Antibody Fv substitutions against ribosomal protein eL38

This site on the amniote large ribosomal subunit protein eL38 poses a mixed chemical problem. Its helices set leucines among charged and polar side chains, while a proline-containing loop and the adjoining strand offer both nonpolar surface and backbone groups that can accept or donate hydrogen bonds. An antibody has to accommodate them all in one footprint. Every structure and binding outcome here comes from computation, not measurement.

Target: PPVSWGWGVGAVVRAQAVVRALSLCFAFQPRKIEEIKDFLLTARRKDAKSVKIKKNKDNVKFKVRCSRYLYTLVITDKEKAEKLKQSLPPGLAVKELK

Starting Fv: VH: EVQLVESGGGLVQPGGSLRLSCAASGFTISAAHMHWVRQAPGKGLEWVASIWVILGETSYADSVKGRFTISADTSKNTAYLQMNSLRAEDTAVYYCARWKKLKPPSDSSSYTRTIAYWGQGTLVTVSS VL: DIQMTQSPSSLSASVGDRVTITCRASQSISNYLAWYQQKPGKAPKLLIYSASSLLSGVPSRFSGSRSGTDFTLTISSLQPEDFATYYCQQSYSFEVTFGQGTKVEIK

Predicted complex (target, then binder):
């Protein structure tokens, strides 16, 4: 817990280890992206590996896997989802899930 | 079905300007990647410029950078190539091009994007 | 920029010959490589995408392969209608680049 952290040389090392551990935990969580343009900027990163597209009953989910994070964009407008499919980077593996 | 129709080519003197148009149908260019590719007489294909319309980002070949501007008008579903300070070496047939979604037989759940749609080309001749 | 080095620049062959054209990318492009055929006065025509996938309607005598950054287009038995110029093109990046072309002439 944060309030149990001491303040000294040993406490600084322990606090840095806790911050590093919290950063690693945060790194395993999916990242939500709210805007199409931000998703495209993420997908064009050199460390972007692949995009998965899943069409659900009420939305379409786009997930881009990068080295550290899986970034997710949820689109409810089917026309916008189709436009996003058309604009994905060319060198990126794209998989449409059922 | 996807169609691309180029226009605006012609004869122009060195230092002059021309604007090429690529009218698109069968898809909405607002979300598209659009490309200009040229071919000088007797020579190979040379990429000229690309536009990522949804992001508004452009890229140019070194040979045209600073002289050519690619743009898109989504209300007219048309891409443009503004060519300024033209030189004799810019003489070529100019094609606009767009990728097609293609699914390899070995992985039907995946697709690639490969240029497959080409216009007929428009000739630009730069000569005194 | 990704550079595509294509060889040979031209070749002469007889009907029935096996023809091989190679293309090397200046960096890894995975399998995002396409092959085009172009006849005089016409726009290029896609033959092969994803390095080895044959576009529907293209004769089976055409094939493509990849070894690392080296890519090969093979025509197993050259036909008179295959007299054309062939281009490789990387489909990996937004800046689309082509090899310089290989003109295939019939002896």
């Amino acid at each position: 817990p944060p309030v149990s952290w001491g303040w000294g040389v040993g406490a600084v090392v322990r606090a840095q280890a806790v911050v590093r551990a919290l950063s690693l935990c945060f790194a395993f969580q999916p990242r939500k992206i709210e805007e199409i343009k931000d998703f495209l900027l993420t997908a064009r990163r050199k460390d972007a590996k692949s995009v998965k597209i899943k069409k659900n009953k009420d939305n379409v989910k786009f997930k881009v896997r990068c080295s550290r994070y899986l970034y997710t964009l949820v689109i409810t407008d089917k026309e916008k989802a189709e436009k996003l499919k058309q604009s994905l980077p060319p060198g990126l593996a794209v998989k449409e899930l059922k | 079905e996807v169609q691309l129709v180029e226009s605006g080519g012609g004869l122009v003197q060195p230092g002059g300007s021309l604007r090429l148009s690529c009218a698109a149908s069968g898809f909405t260019i607002s979300a598209a990647h659009m490309h200009w590719v040229r071919q000088a007489p007797g020579k190979g294909l040379e990429w000229v410029a690309s536009i990522w319309v949804i992001l508004g980002e452009t890229s140019y070949a070194d040979s045209v950078k600073g002289r050519f501007t690619i743009s898109a008008d989504t209300s007219k579903n048309t891409a443009y190539l503004q060519m300024n300070s033209l030189r004799a070496e810019d003489t070529a047939v100019y094609y606009c091009a767009r990728w097609k979604k293609l699914k390899p037989p070995s992985d039907s759940s995946s697709y690639t994007r490969t240029i497959a749609y080409w216009g007929q080309g428009t000739l630009v001749t730069v000569s005194s | 920029d990704i550079q595509m080095t294509q060889s040979p620049s031209s070749l002469s062959a007889s009907v029935g010959d096996r023809v091989t054209i190679t293309c090397r990318a200046s960096q890894s492009i995975s399998n995002y490589l396409a092959w085009y055929q172009q006849k005089p006065g016409k726009a290029p025509k896609l033959l092969i995408y994803s390095a080895s996938s044959l576009l529907s309607g293209v004769p089976s005598r055409f094939s493509g392969s990849r070894s690392g950054t080296d890519f090969t287009l093979t025509i197993s038995s050259l036909q008179p209608e295959d007299f054309a110029t062939y281009y490789c093109q990387q489909s990996y990046s937004f800046e689309v680049t082509f090899g310089q072309g290989t003109k295939v002439e019939i002896k």

Numbering is sequential along each chain, and antibody residues are marked heavy or light. At the start, CDR-H1 and CDR-H2 meet the target helices, CDR-H3 runs along the loop and strand, and the light chain sits near target Gly91.

1. Note on heavy Arg113Ile: predicted binding stays about level. The CDR-H3 arginine hydrogen-bonds to the backbone of target Leu88, Pro89 and Leu92 and rests on Pro90. Isoleucine instead packs against target Leu88, while heavy Trp99 shifts from target Gln86 to Pro90. Nonpolar contact may offset the lost bonds. The starting Fv remains the working design.

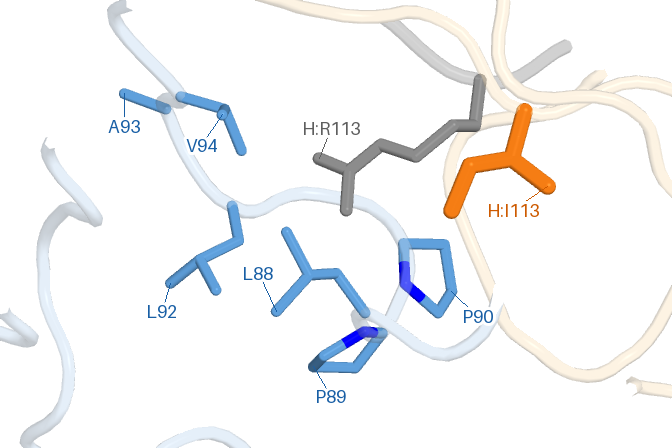
Heavy Arg113Ile near target Leu88, Pro89, Pro90 and Leu92, with the old side chain gray, the new one orange and target residues blue. Only one of the repeated predictions is pictured each time, with dashes for its possible hydrogen bonds; the text follows the consensus of the predictions, so the two can differ.

2. Given heavy Leu55Asn, the expected binding is greatly diminished. The CDR-H2 leucine lies against Lys37, Leu40 and Leu41 on a target helix, and the mutant cannot be placed reliably on the target. A polar amide is probably a poor cover for two leucines and the hydrocarbon stem of a lysine. Leucine stays.

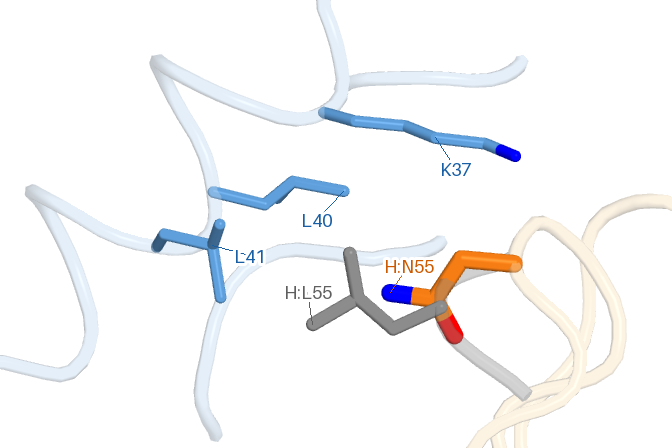
Heavy Leu55Asn, overlaid on the working design's pose, with target Lys37, Leu40 and Leu41.

3. With the working design as the baseline, light Phe94Arg sharply lowers predicted affinity. The CDR-L3 phenylalanine only grazes target Pro90, too little contact to explain so large a loss, and the mutant yields no trustworthy complex. A positive charge may be unwelcome near target Pro90 and Arg44. The substitution is dropped.

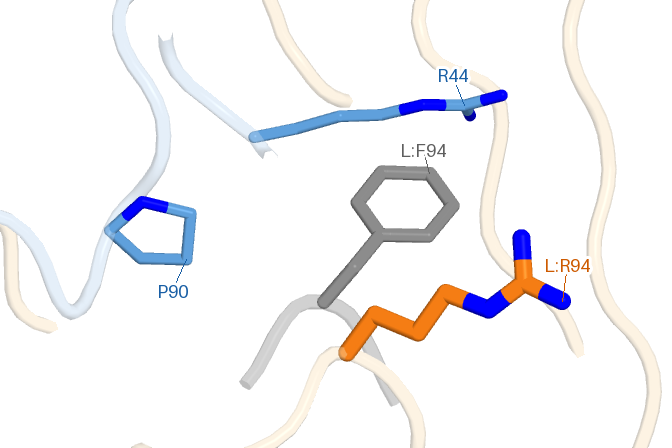
Light Phe94Arg, overlaid on the working design's pose, with target Arg44 and Pro90.

4. The heavy Ser110Val mutant's modelled grip is about as tight as before. The CDR-H3 serine skims target Val94 and Lys95, whereas valine packs against Lys95. Heavy Trp99 again trades target Gln86 for Pro90. The added contact with the strand brings no clear benefit, and serine stays.

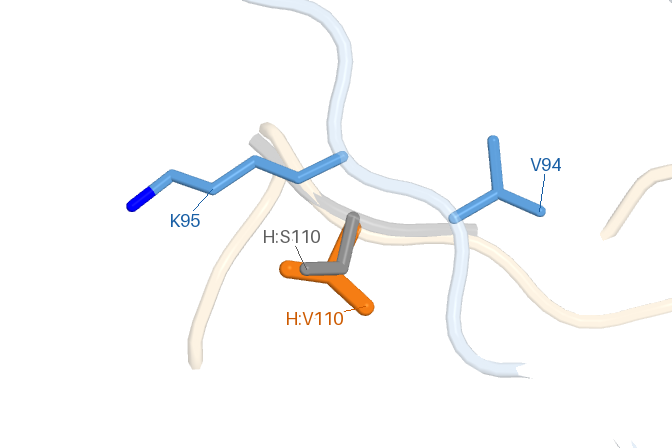
Heavy Ser110Val beside target Val94 and Lys95.

5. Bearing light Tyr92Gly, the Fv is predicted to bind with essentially unchanged strength. The CDR-L3 tyrosine forms a backbone-to-backbone hydrogen bond with target Gly91. Glycine only brushes target Pro90 and Gly91, and heavy Arg113 loses its packing against that proline. These contacts appear dispensable here, but the mutant is not adopted.

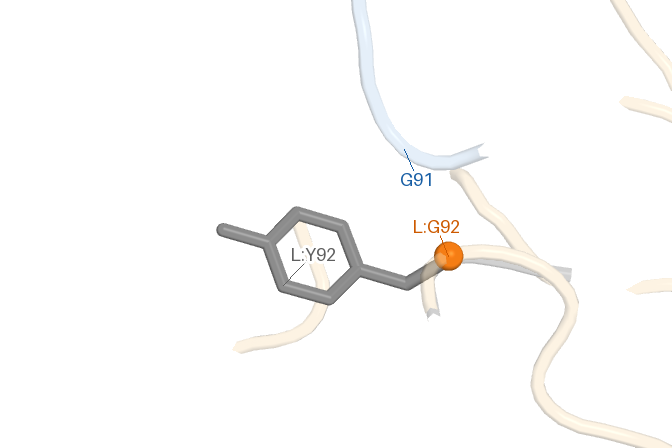
Light Tyr92Gly beside target Gly91.

6. Note on heavy Ala31Tyr/Trp52Phe/Arg98Tyr: predicted binding falls steeply. Heavy Ala31 rests on target Lys83, and heavy Arg98 hardly reaches target Gln86. Heavy Trp52 covers target Leu40, Arg44 and Pro89 and hydrogen-bonds to Ser87. Phenylalanine lacks the indole NH donor, a plausible cost, but with no dependable structure and three simultaneous substitutions, blame cannot be assigned. None is kept.

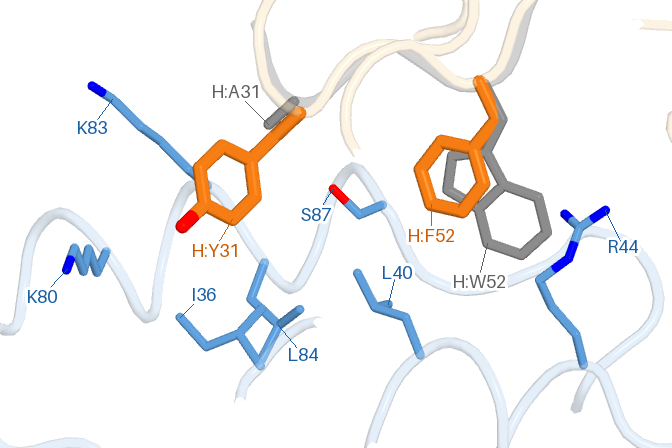
Heavy Trp52Phe and Ala31Tyr with target Leu40, Arg44, Lys83 and Ser87.

7. Given heavy His33Asn, much weaker binding is expected. The CDR-H1 histidine packs against target Ser87 and hydrogen-bonds to its backbone at the end of a helix. The mutant's placement is uncertain. Asparagine can also form hydrogen bonds, so the ring's reach and shape may be what matter. Histidine stays.

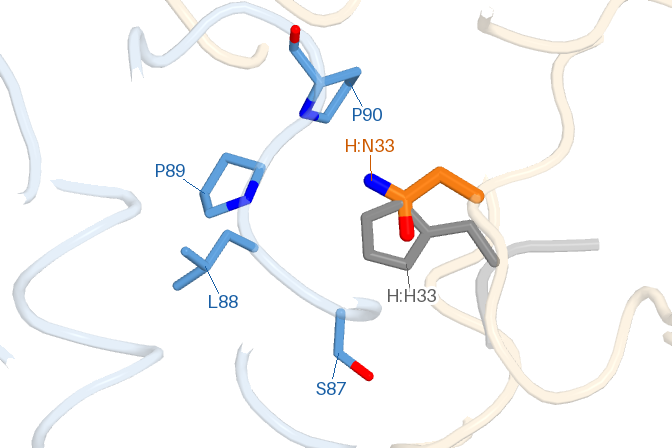
Heavy His33Asn near target Ser87, Leu88, Pro89 and Pro90.

8. Relative to the working design, heavy Trp99Met greatly raises predicted affinity. The CDR-H3 tryptophan lies on target Gln86, whereas methionine lies on Pro90. Heavy His33 gains a hydrogen bond to the target Leu88 backbone, heavy Lys101 a salt bridge with target Glu82, and heavy Tyr111 packing against target Ile53. A slimmer, flexible side chain may let the surrounding interface settle more closely. This mutant becomes the working design.

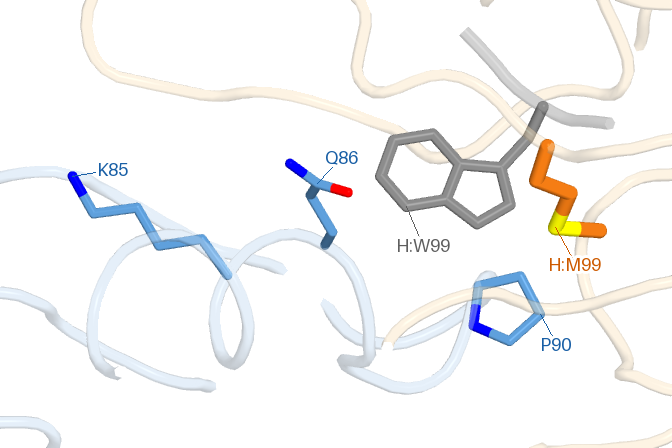
Heavy Trp99Met with target Lys85, Gln86 and Pro90.

9. The heavy Leu55Lys/Lys101His/Thr112Met mutant's computed grip is far looser than before. It replaces the leucine covering target Lys37, Leu40 and Leu41, the lysine paired with target Glu82 but close to like-charged Lys85, and a threonine at the edge of target Pro90. No reliable complex emerges. Losing the leucine is a likely contributor, given mutant 2, but its effect is not isolated. The set is discarded.

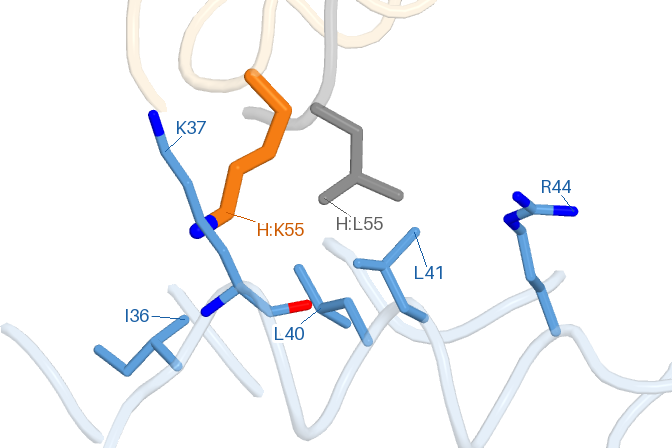
Heavy Leu55Lys, overlaid on the working design's pose, with target Lys37, Leu40, Leu41 and Arg44.

10. Bearing heavy Arg113Ile, now alongside heavy Met99, the Fv is predicted to bind more strongly. Arginine's hydrogen bonds to the backbone of target Leu88, Pro89, Pro90 and Leu92 give way to glancing contacts. Light Phe94 now packs against target Pro90, and light Ser91 takes over from light Tyr92 in bonding to the target Gly91 backbone. The gain may come from this reseating of the light chain. The same substitution is neutral in mutant 1, so its value appears to depend on heavy position 99. It joins the working design.

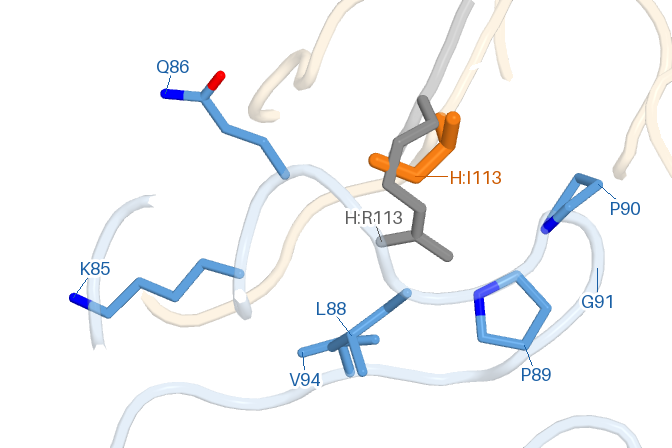
Heavy Arg113Ile with target Lys85, Gln86, Leu88, Pro89 and Pro90.

11. Note on heavy Lys101Leu/Pro105Gln with light Tyr92Leu: predicted binding goes up. Heavy Leu101 gives up the salt bridge to target Glu82, removes a positive charge near Lys85, and packs against Lys85 and Val94. Heavy position 105 has no steady contact either way, and light 92 remains marginal. Heavy Ser110 gains packing with target Ala93, heavy Ile113 with target Pro89, and heavy Tyr111 swaps its contact with target Ile53 for a hydrogen bond to Glu96. That glutamate loses its links to heavy Lys103 and Ser109. Relief of repulsion and better packing may contribute, though no substitution is isolated. All three carry forward.

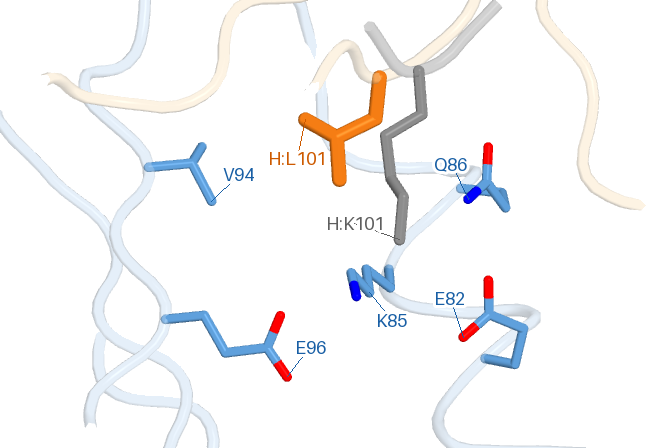
Heavy Lys101Leu with target Glu82, Lys85, Val94 and Glu96.

12. Given heavy Leu101Arg/Ser110Gln with light Ser93Asp, expected binding is about unaltered. Arginine keeps the packing against target Lys85 and Val94 and hydrogen-bonds to the backbone of Lys85, Leu88 and Pro89. Heavy position 110 moves from target Ala93 to Lys95, while light 93 stays peripheral. Target Glu96 regains heavy Lys103 and Ser109, but heavy Met99 and Ile113 lose packing against the target loop. Polar gains seem to balance nonpolar losses, and the working design stands.

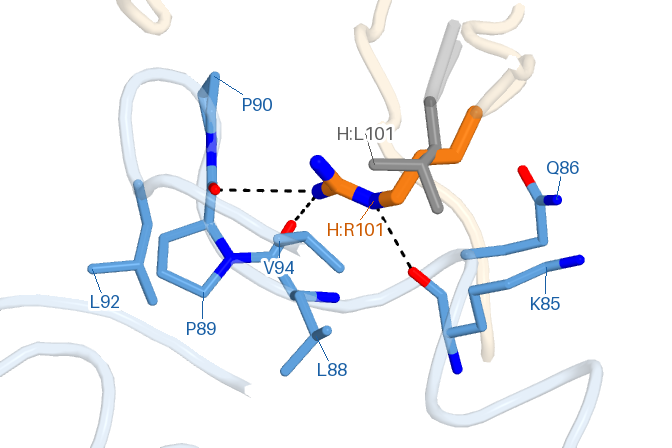
Heavy Leu101Arg with target Lys85, Gln86, Leu88, Pro89 and Val94.

13. Against the working design, light Leu55Gln keeps predicted affinity near baseline. Neither side chain at this CDR-L2 position makes lasting contact with the target, which probably explains why the change in polarity is tolerated. Leucine is retained.

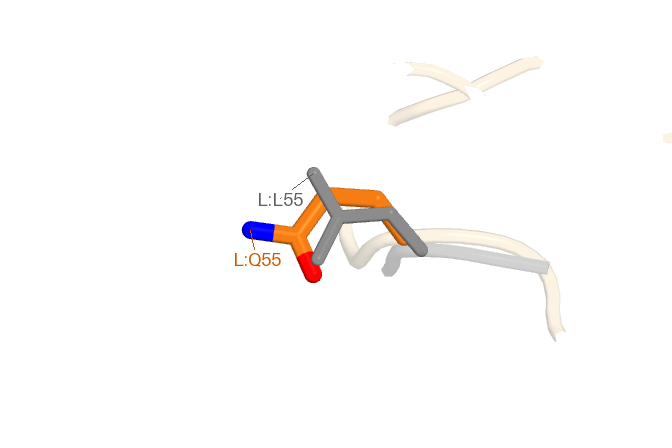
Light Leu55Gln, with no target residue close enough to draw.

14. The heavy Ala31Gly/Leu55Gly/Ile113Ser mutant's modelled grip is much looser. Each position sheds packing: heavy 31 against target Lys83, heavy 55 against target Lys37, Leu40 and Leu41, and heavy 113 against target Leu88, Pro89 and Pro90. Hydrogen bonds from heavy His33 to target Ser87 and from light Tyr32 to target Ala93 also disappear. Stripping nonpolar surface from several patches is the likely cause, with individual shares unknown. None is kept.

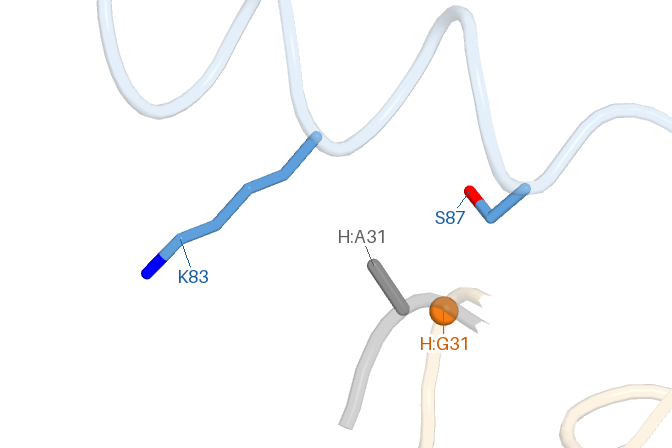
Heavy Ala31Gly beside target Lys83 and Ser87.

15. Bearing heavy Ser110Met, the Fv binds with about the same computed strength. Methionine keeps serine's contact with target Ala93 and extends to Lys95. As with valine earlier, reaching this flexible lysine seems to add little. Serine stays.

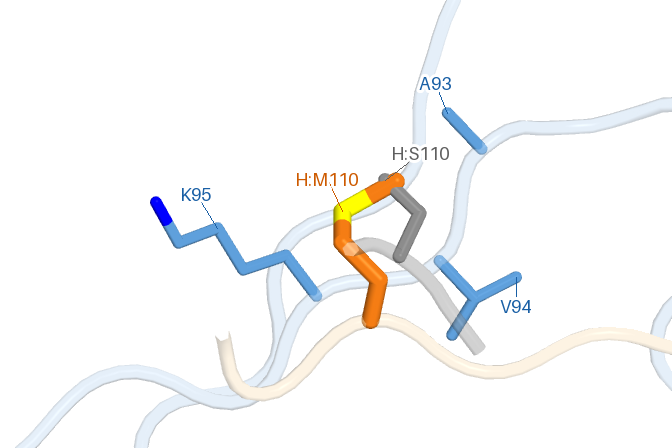
Heavy Ser110Met along target Ala93, Val94 and Lys95.

16. Note on heavy Met99Trp/Leu101Lys/Ile113Arg: predicted binding drops sharply. Restoring these starting residues replaces the aliphatic side chains that cover target Lys85, Leu88, Pro89, Pro90 and Val94. The loss agrees with the earlier gains, although the contacts do not explain why residues accommodated in the starting Fv now leave no credible bound arrangement. The working design is unchanged.

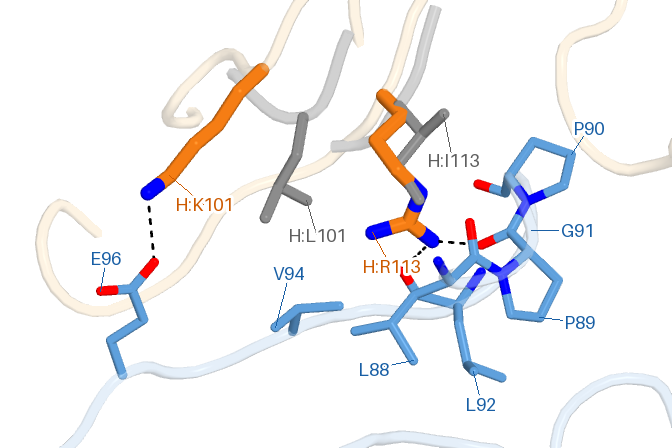
Heavy Ile113Arg and Leu101Lys with target Leu88, Pro89, Pro90, Val94 and Glu96.

17. Given heavy Ser109Glu, binding is expected to be much the same. Serine and glutamate both make only faint contact with target Lys95. No salt bridge forms, so the opposite charges apparently do not pair usefully. The substitution is not kept.

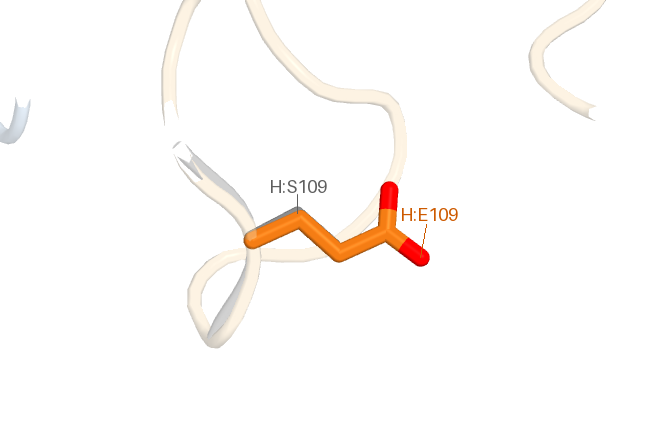
Heavy Ser109Glu, with no target residue near enough to be shown.

18. With the working design as the baseline, heavy Ser108Asn leaves predicted affinity about where it is. Either side chain only grazes target Lys95, consistent with a tolerant position at the rim of the interface. Serine stays.

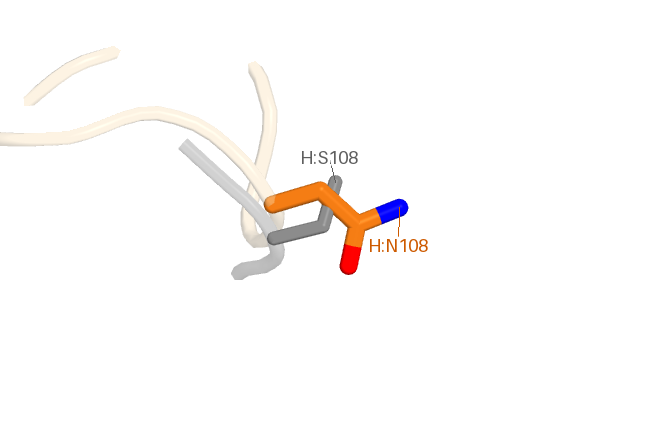
Heavy Ser108Asn, with no target residue within drawing range.

The best design overall is mutant 11, which carries heavy Trp99Met/Lys101Leu/Pro105Gln/Arg113Ile and light Tyr92Leu. Its predicted binding is far better than that of the starting Fv, and its interface is modelled with confidence.

Final Fv: VH: EVQLVESGGGLVQPGGSLRLSCAASGFTISAAHMHWVRQAPGKGLEWVASIWVILGETSYADSVKGRFTISADTSKNTAYLQMNSLRAEDTAVYYCARMKLLKPQSDSSSYTITIAYWGQGTLVTVSS VL: DIQMTQSPSSLSASVGDRVTITCRASQSISNYLAWYQQKPGKAPKLLIYSASSLLSGVPSRFSGSRSGTDFTLTISSLQPEDFATYYCQQSLSFEVTFGQGTKVEIK

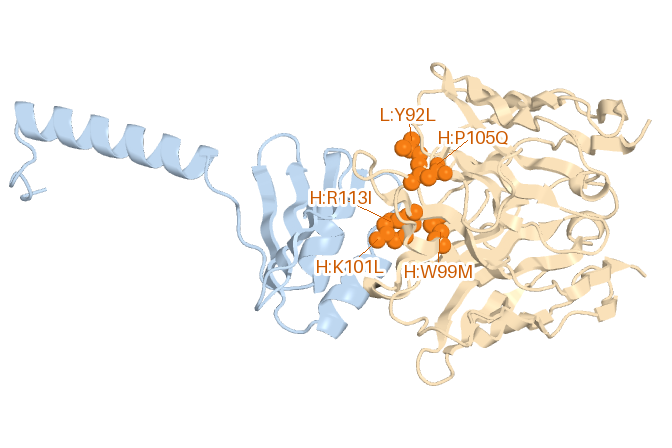
The whole final complex, with the target pale blue, the Fv pale orange and side chains that differ from the start as orange spheres.

On the target helices, the predictions favor nonpolar cover combined with ring side chains that can hydrogen-bond. Heavy Leu55 covers target Lys37, Leu40 and Leu41, and heavy His33 bonds to the backbone of target Ser87 and Leu88. Heavy Trp52 spans target Leu40, Arg44, Ser87 and Pro89, though it is varied only in combination. Heavy Ile54 adds packing and heavy Glu57 pairs with target Arg44, both untested by substitution.

Around the target loop, the predictions favor medium-sized nonpolar side chains: methionine at heavy 99 and, with that in place, isoleucine at heavy 113, beside the aromatic ring of light Phe94. Heavy 101 appears suited to a side chain that packs against target Lys85 and Val94, as leucine does and as arginine also does in one combination. Along the strand, heavy Tyr111 bonds to target Val94 and Glu96, and light Tyr32 to target Ala93, but neither tyrosine is varied.

The predictions argue against asparagine at heavy 33, polar or very small residues at heavy 55, arginine at light 94, and a joint return to tryptophan, lysine and arginine at heavy 99, 101 and 113. The substitutions tried at heavy 108 to 110 and at light 55 offer little predicted gain.